Mutations in a minibinder against a Corynebacterium surface protein

The target was the VaFE repeat-containing surface-anchored protein from Corynebacterium, possibly a single domain of it.

Target sequence: PKISTNADFANGATQVVAGAQVNDTVTYENLVPGKEYTLFAELISKEDGKTVLGKGEKTFTPESANGEVVVTITVDESVKEPVEAAVAFEELTSVEVNDKGEDTPGTDSEKPNHIAEHKDIN

Starting binder sequence: SRLSKAEFEELFDELDDIYQELRRLQAAGGKDEKDERRARLAKAFIEILRRMLAAGGRENEKIRRRIRRRMRRLRRIGGTEVDAALEAIEKLMQ

Predicted complex (target, then binder):
């Protein structure tokens, strides 16, 4: 499986202020239809490449192996100054399947299977 | 009466929406002015769980596992009334 961010986020030209909601459209490939996945997203400042400006979480059950899902990231109220550029980092997990698409009915929800990630600053 | 597969999916989506709002309220801080809204949302969440169990969710192992995942999420939000209600729901799924 693979995930990637849409073109708007790939450009990274987003002004980010406290309390803003950023809709991160994530394209996925080779998921198992009918299985439950959870997508975690962080909005990362491009000014230092490491400061987390906000987080989002979306649980979904894809109808097709390839498609799109939107996760909403809310910028933390503690962000004091506008940030001129940000990028989204994402991790996709599942407790129902592993990264090979095999059923994992005994998986602990506190330790879900890692499926895919997107953490490219560029 | 029993719910269809599609109707269960709609209820799981609603649980997830409520959870996202509860997380947002928790991250915003400030207890007094938002305690009533948090309580109403938590109650709505619990009522959806009960509806799913009454409508065939107890008998389906996959549905039960998915319900337990949502229960763990709500327990992380916390609250004494939440804990008691979730314990009662867990006993129904035994």
């Amino acid at each position: 499986p693979k995930i990637s961010t849409n073109a708007d986020f790939a450009n990274g030209a987003t002004q980010v202020v406290a309390g803003a909601q950023v809709n991160d459209t994530v394209t996925y490939e080779n998921l198992v239809p009918g299985k439950e996945y959870t997508l975690f997203a962080e909005l990362i400042s491009k000014e230092d490449g490491k400061t987390v400006l906000g987080k989002g979480e979306k649980t979904f059950t894809p109808e097709s192996a390839n498609g799109e899902v939107v996760v909403t990231i809310t910028v933390d109220e503690s962000v004091k100054e506008p940030v001129e550029a940000a990028v989204a980092f994402e991790e996709l997990t599942s407790v129902e399947v592993n990264d090979k698409g095999e059923d994992t009915p005994g998986t602990d929800s506190e330790k879900p299977n890692h499926i895919a990630e997107h953490k490219d600053i560029n | 009466s029993r719910l269809s597969k599609a109707e269960f999916e709609e209820l799981f989506d609603e649980l997830d929406d409520i959870y996202q709002e509860l997380r947002r309220l928790q991250a915003a801080g400030g207890k007094d002015e938002k305690d009533e809204r948090r309580a109403r949302l938590a109650k709505a969440f619990i009522e959806i769980l009960r509806r799913m169990l009454a409508a065939g969710g107890r008998e389906n192992e996959k549905i039960r596992r998915r319900i337990r995942r949502r229960m763990r999420r709500l327990r992380r939000i916390g609250g004494t009334e939440v804990d008691a209600a979730l314990e009662a729901i867990e006993k129904l799924m035994q």

All structures and binding effects described here were computed, and none was measured.

Step 1 changed binder arginine 69 to threonine, in helix 3, and the predicted effect was strongly positive. The starting design had no reliable placement on the target, whereas this variant docked with Thr69 just grazing target Val95 and Ser109. With so little contact from threonine, the gain probably came from removing a long, charged side chain that fitted poorly. This design became the reference.

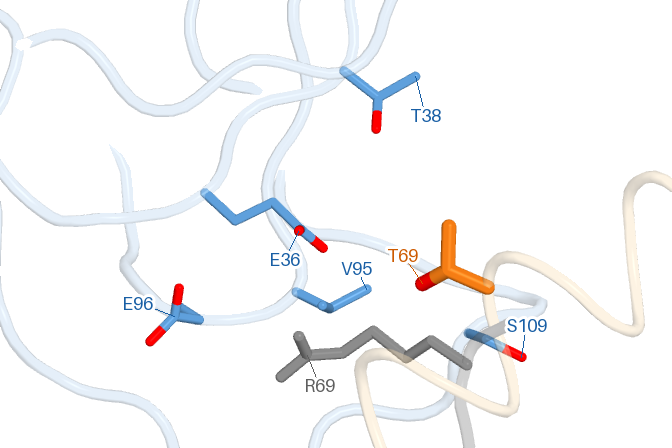
Arginine 69 to threonine near target Glu36, Thr38, Val95, Glu96 and Ser109, with the old side chain gray, the new one orange and target residues blue. Only one of the repeated predictions is pictured each time, with dashes for its possible hydrogen bonds; the text goes by what most predictions agree on, which may be fewer bonds.

Step 2 mutated lysine 5 to arginine, in helix 1, which was expected to hurt binding considerably. Neither side chain made lasting contact with the target. Elsewhere, binder Glu61 lost its hydrogen bond to the backbone of target Gly106, but the contacts did not explain how so distant a mutation acted. Lys5 was kept.

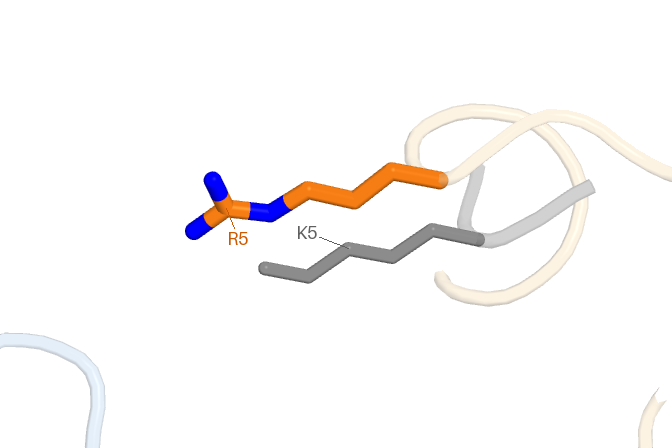
Lysine 5 to arginine, with no target residue near enough to be drawn.

Step 3 combined arginine 23 to glutamine, in helix 1, with glutamate 59 to aspartate, in a loop. The predicted effect was negative. Arg23 had rested against target Lys55 and hydrogen-bonded to its backbone, while Gln23 only brushed target Glu57. Binder position 59 had no consistent contact in either form. The two effects could not be separated, and the reference stood.

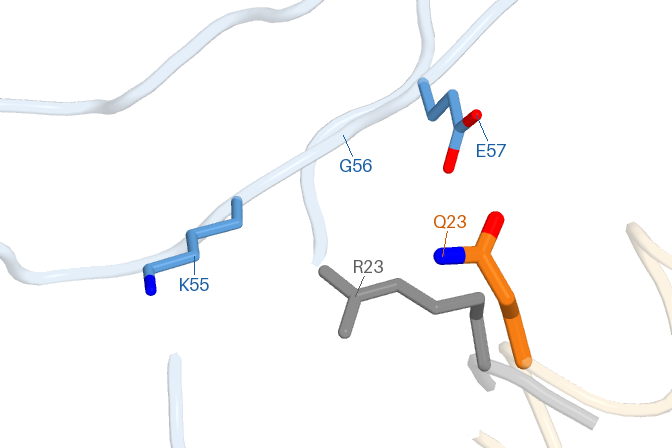
Arginine 23 to glutamine beside target Lys55, Gly56 and Glu57.

In step 4, arginine 23 to glutamine was paired with lysine 62 to leucine, in helix 3, and the pair was expected to help greatly. Gln23 again gave up the backbone bond, lightly touching target Lys55 and Gly56. Lys62 had sat near the like-charged target Lys35, whereas Leu62 packed against target Glu96. Relief of that repulsion was a plausible cause, although Leu62 was never tested alone.

The surrounding contacts also rearranged. Binder Arg65 gained a backbone hydrogen bond to target Ser109, Arg70 packed against target Thr59, and Arg72 formed a salt bridge with target Glu57. Hydrogen bonds from binder Tyr19 and Gln20 to Glu57, and from Arg73 to target Thr38, were lost. Both mutations entered the reference.

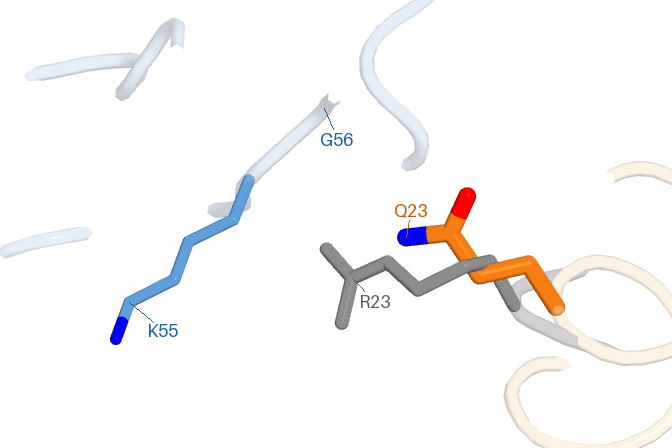
Arginine 23 to glutamine next to target Lys55 and Gly56.

Step 5 changed arginine 72 to asparagine and arginine 73 to tyrosine, both in helix 3, with a strongly negative predicted effect. Each arginine had formed a salt bridge with target Glu57. Arg72 had also packed against target Phe40 and Glu110, and Arg73 had hydrogen-bonded to target Thr59. The variant could not be placed reliably, perhaps because two positive charges had left an acidic patch, and it was discarded.

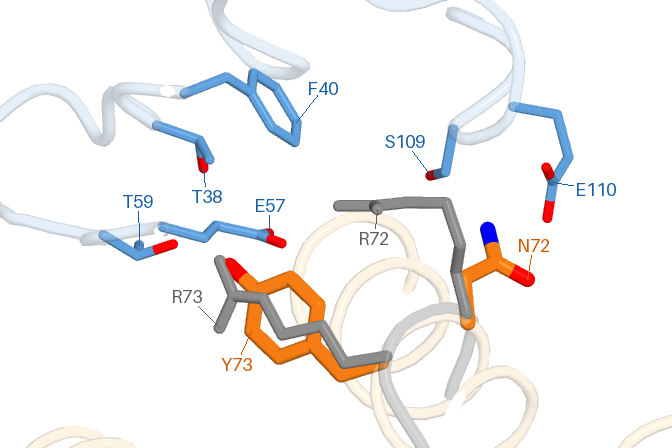
Arginine 72 to asparagine and arginine 73 to tyrosine, overlaid on the reference pose near target Phe40, Glu57, Thr59 and Glu110.

For arginine 73 to leucine, in step 6, the predicted effect was about neutral. Leu73 exchanged the salt bridge and hydrogen bond for packing against target Phe40, and still lay against Glu57. Binder Tyr19 and Gln23 gained hydrogen bonds to Glu57 and Arg68 packed against target Ser109, while Arg72 lost its salt bridge and Arg70 its contact with Thr59. Position 73 therefore appeared not to need a charge. The reference was unchanged.

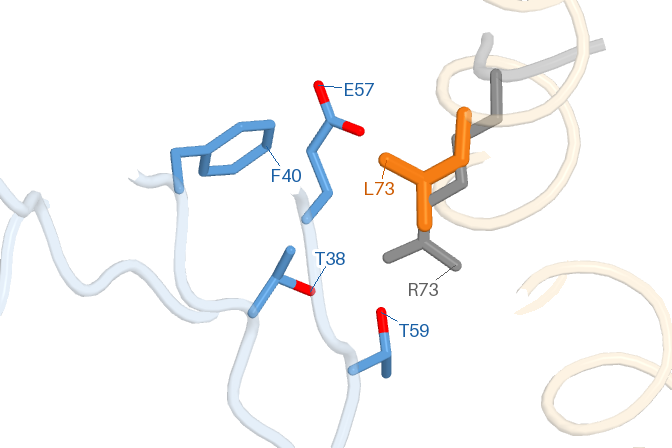
Arginine 73 to leucine among target Thr38, Phe40, Glu57 and Thr59.

Step 7, arginine 72 to tyrosine, was expected to hurt severely. No dependable binding pose remained, and the mutation was dropped. A rigid, neutral ring presumably could not replace a flexible, positive side chain that reached both target Glu57 and Glu110 while lying against Phe40.

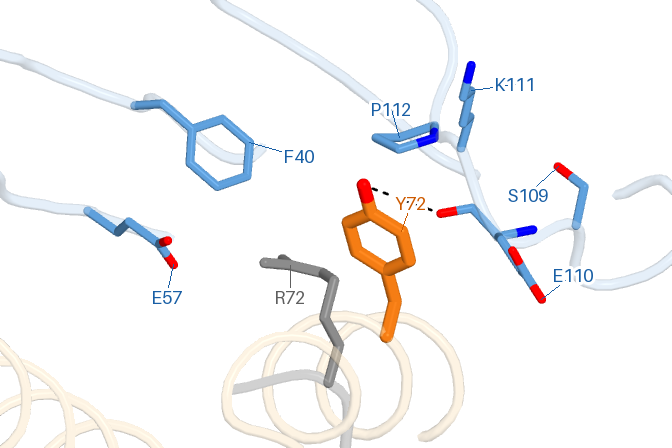
Arginine 72 to tyrosine with target Phe40, Glu57, Ser109 and Glu110.

Step 8 mutated threonine 69 to tyrosine, and the predicted effect was strongly negative. Thr69 had made only slight contact with target Thr38, Val95 and Ser109, whereas Tyr69 packed against Thr38, Val95 and Pro112. However, the contacts that binder Arg65, Arg70 and Arg72 had gained in step 4 all disappeared. As in step 1, a large residue here seemed to stop the helix from seating well, so Thr69 stayed.

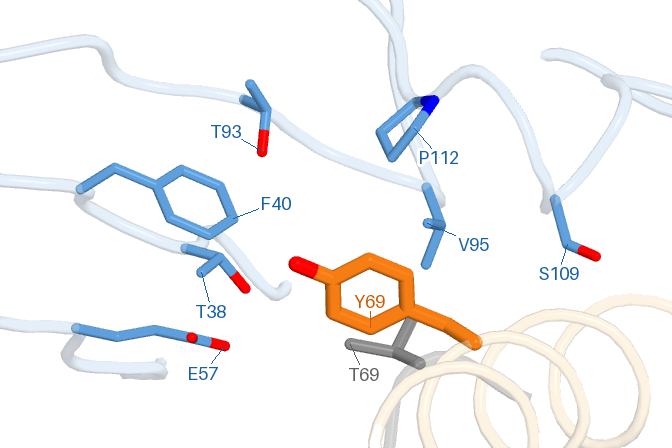
Threonine 69 to tyrosine near target Thr38, Val95, Ser109 and Pro112.

Arginine 72 to tyrosine and arginine 73 to leucine, combined in step 9, were expected to hurt substantially. Tyr72 retained only the packing against target Glu110, and Leu73 lay against Phe40 and Glu57, so neither salt bridge survived. Binder Tyr19 and Gln23 gained hydrogen bonds to Glu57, and Ala27 a backbone bond to target Glu77, but Glu61 and Arg65 lost packing around target Val95, Pro105 and Thr107. Steps 6 and 7 pointed to Tyr72 as the main cause. The pair was not kept.

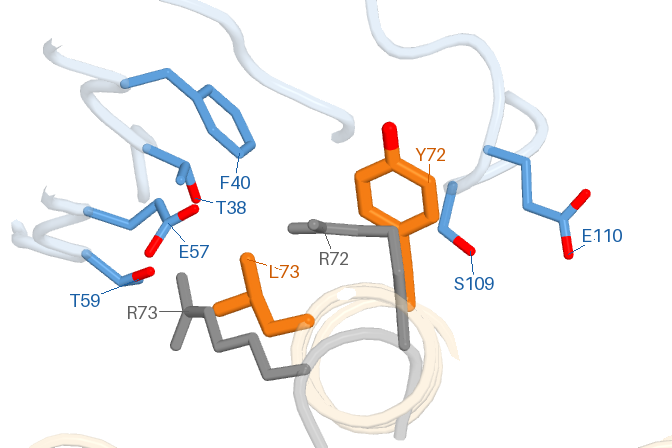
Arginine 72 to tyrosine and arginine 73 to leucine beside target Phe40, Glu57, Thr59 and Glu110.

Step 10 changed arginine 70 to lysine, in helix 3, for a strongly negative predicted effect. Arg70 had formed a salt bridge with target Glu36 and packed against Thr59, and the lysine variant had no reliable pose. Since the charge was conserved, the site probably required the reach or broad hydrogen-bonding group of arginine, which was retained.

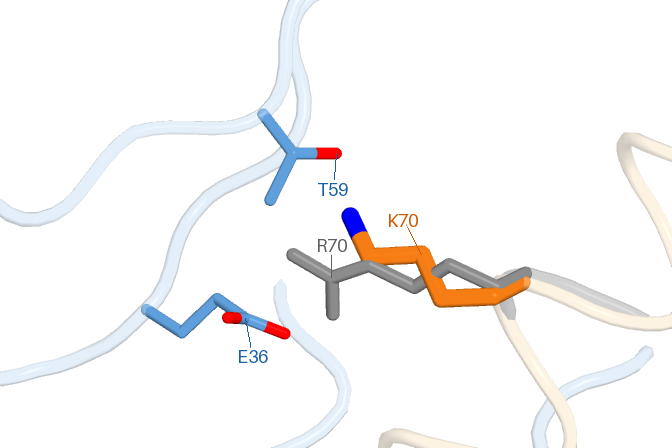
Arginine 70 to lysine, overlaid on the reference pose near target Glu36 and Thr59.

In step 11, arginine 65 to glutamine and arginine 72 to lysine, both in helix 3, were together expected to hurt greatly. Arg65 had hydrogen-bonded to the backbones of target Val95 and Thr104 and packed against Val95, Pro105 and Thr107. The shorter Gln65 stayed against that region but bonded to the Thr107 backbone instead. Lys72 formed a salt bridge with target Glu110 and left Phe40 and Glu57. The binder shifted, with new packing by Leu62 and Arg66, while Arg70 lost target Thr59 and Arg75 its salt bridge to Glu110. Either mutation could have been responsible, and neither was adopted.

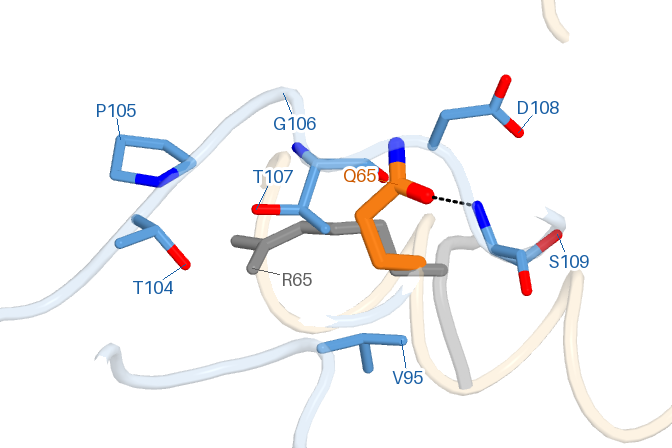
Arginine 65 to glutamine beside target Val95 and residues Thr104 to Ser109.

Step 12 mutated arginine 73 to alanine, and the predicted effect was positive. Ala73 still packed against target Glu57, without the salt bridge or the hydrogen bond to Thr59. Binder Gln23 gained hydrogen bonds with target Gln21 and the backbones of Glu57 and Thr72. Given that leucine had been neutral, the benefit likely came from small size, which may have let helix 1 settle against the target's strands. This variant became the reference.

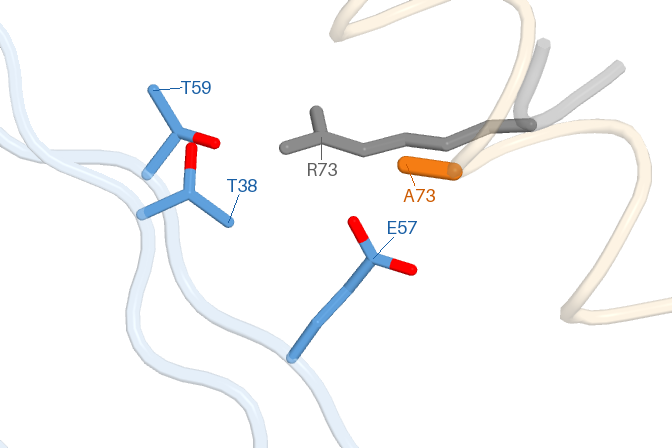
Arginine 73 to alanine near target Thr38, Glu57 and Thr59.

Step 13 introduced threonine 69 to phenylalanine with arginine 72 to tyrosine, and the predicted effect was sharply negative. The binder could no longer be docked with confidence. Thr69 had lightly touched the surrounding target surface, and Arg72 had by then added a hydrogen bond to the target Ser109 backbone. The result agreed with the earlier aromatic mutations at both positions, although it did not isolate Phe69. The reference stood.

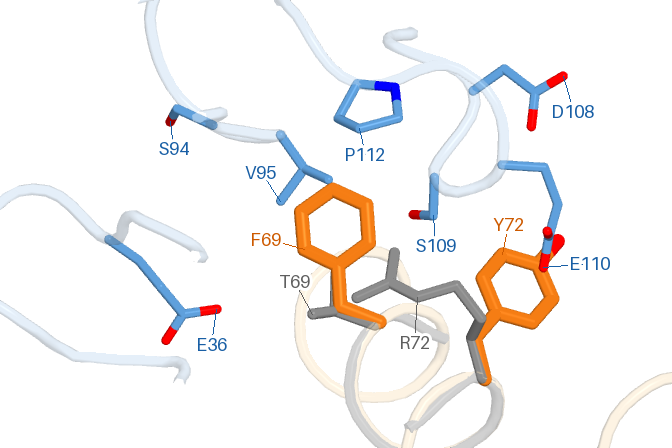
Threonine 69 to phenylalanine and arginine 72 to tyrosine, overlaid on the reference pose near target Val95, Ser109, Glu110 and Pro112.

Step 14 paired glutamine 26 to aspartate, in helix 1, with arginine 65 to histidine, which was expected to hurt badly. Gln26 had packed against and hydrogen-bonded to target Thr74, and Arg65 had bridged the target backbone at Val95 and Thr104. Both replacements were shorter and may have fallen short of those partners, but their shares were unresolved. The variant lacked a reliable pose and was set aside.

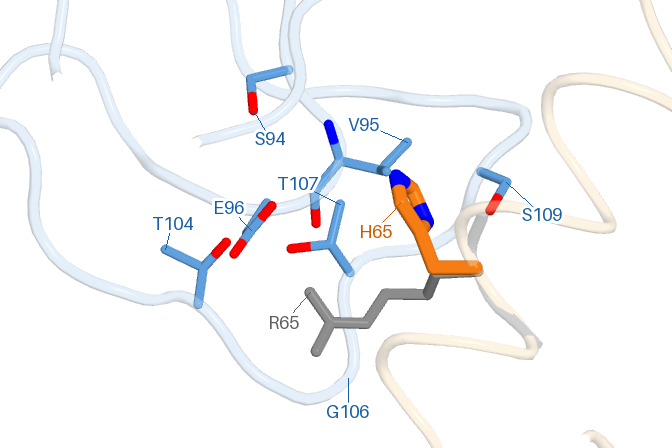
Arginine 65 to histidine, overlaid on the reference pose near target Val95, Thr104, Gly106 and Thr107.

Step 15 applied arginine 70 to lysine to the Ala73 reference, and the predicted effect was again strongly negative. Arg70 had kept its salt bridge with target Glu36, and with lysine no dependable pose was found. The repeat supported a specific need for arginine, which stayed.

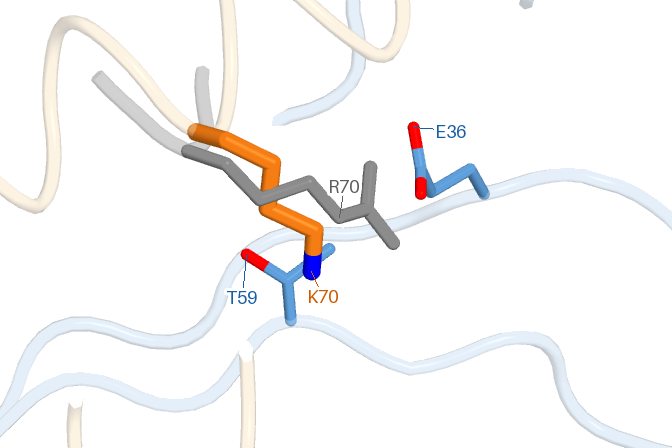
Arginine 70 to lysine with target Glu36 and Thr59.

Step 16, glutamate 61 to phenylalanine in helix 3, was expected to hurt considerably. Glu61 had hydrogen-bonded to the backbone of target Gly106, which a phenylalanine side chain cannot do. That loss, or the ring's bulk against the target loop, may explain why the binder had no reliable placement. Glu61 was kept.

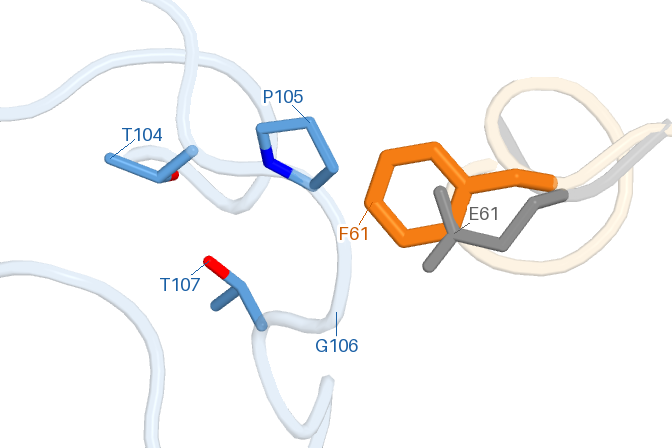
Glutamate 61 to phenylalanine, overlaid on the reference pose near target Thr104, Pro105, Gly106 and Thr107.

The best design overall came from step 12 and carried Gln23, Leu62, Thr69 and Ala73. Its interface was modelled with confidence, and it was predicted to bind far better than the start.

Final binder sequence: SRLSKAEFEELFDELDDIYQELQRLQAAGGKDEKDERRARLAKAFIEILRRMLAAGGRENELIRRRIRTRMRALRRIGGTEVDAALEAIEKLMQ

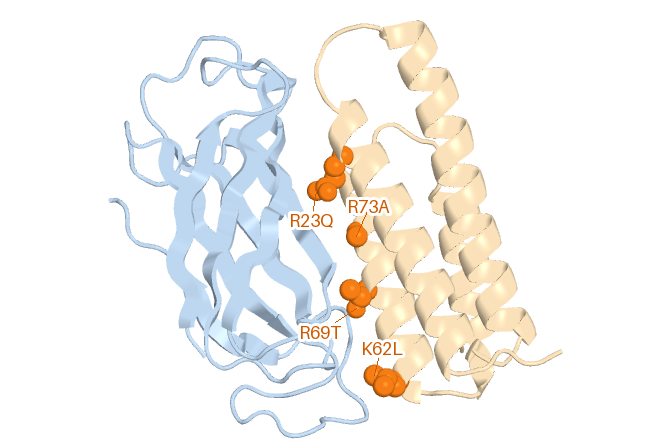
The final complex, with the target pale blue, the binder pale orange and the side chains that differ from the start as orange spheres.

The predictions favored an interface carried mainly by arginines on binder helix 3. Arg70 paired with target Glu36, Arg72 with Glu57 while packing against Phe40 and Glu110, and Arg65 with the backbone at Val95 and Thr104, although position 65 was only mutated in pairs. Binder Arg66 and Arg76, never varied, added salt bridges to Glu36 and Glu57. Among these long side chains, small residues were preferred at 69 and 73, with a hydrogen-bond acceptor at 61 for target Gly106 and probably an uncharged residue at 62, near target Lys35. On helix 1, Tyr19 packed against Glu57, and glutamines at 23 and 26 hydrogen-bonded to the target's strands. The predictions disfavored aromatic residues at 61, 69 and 72, lysine at 70 and, for unexplained reasons, arginine at 5.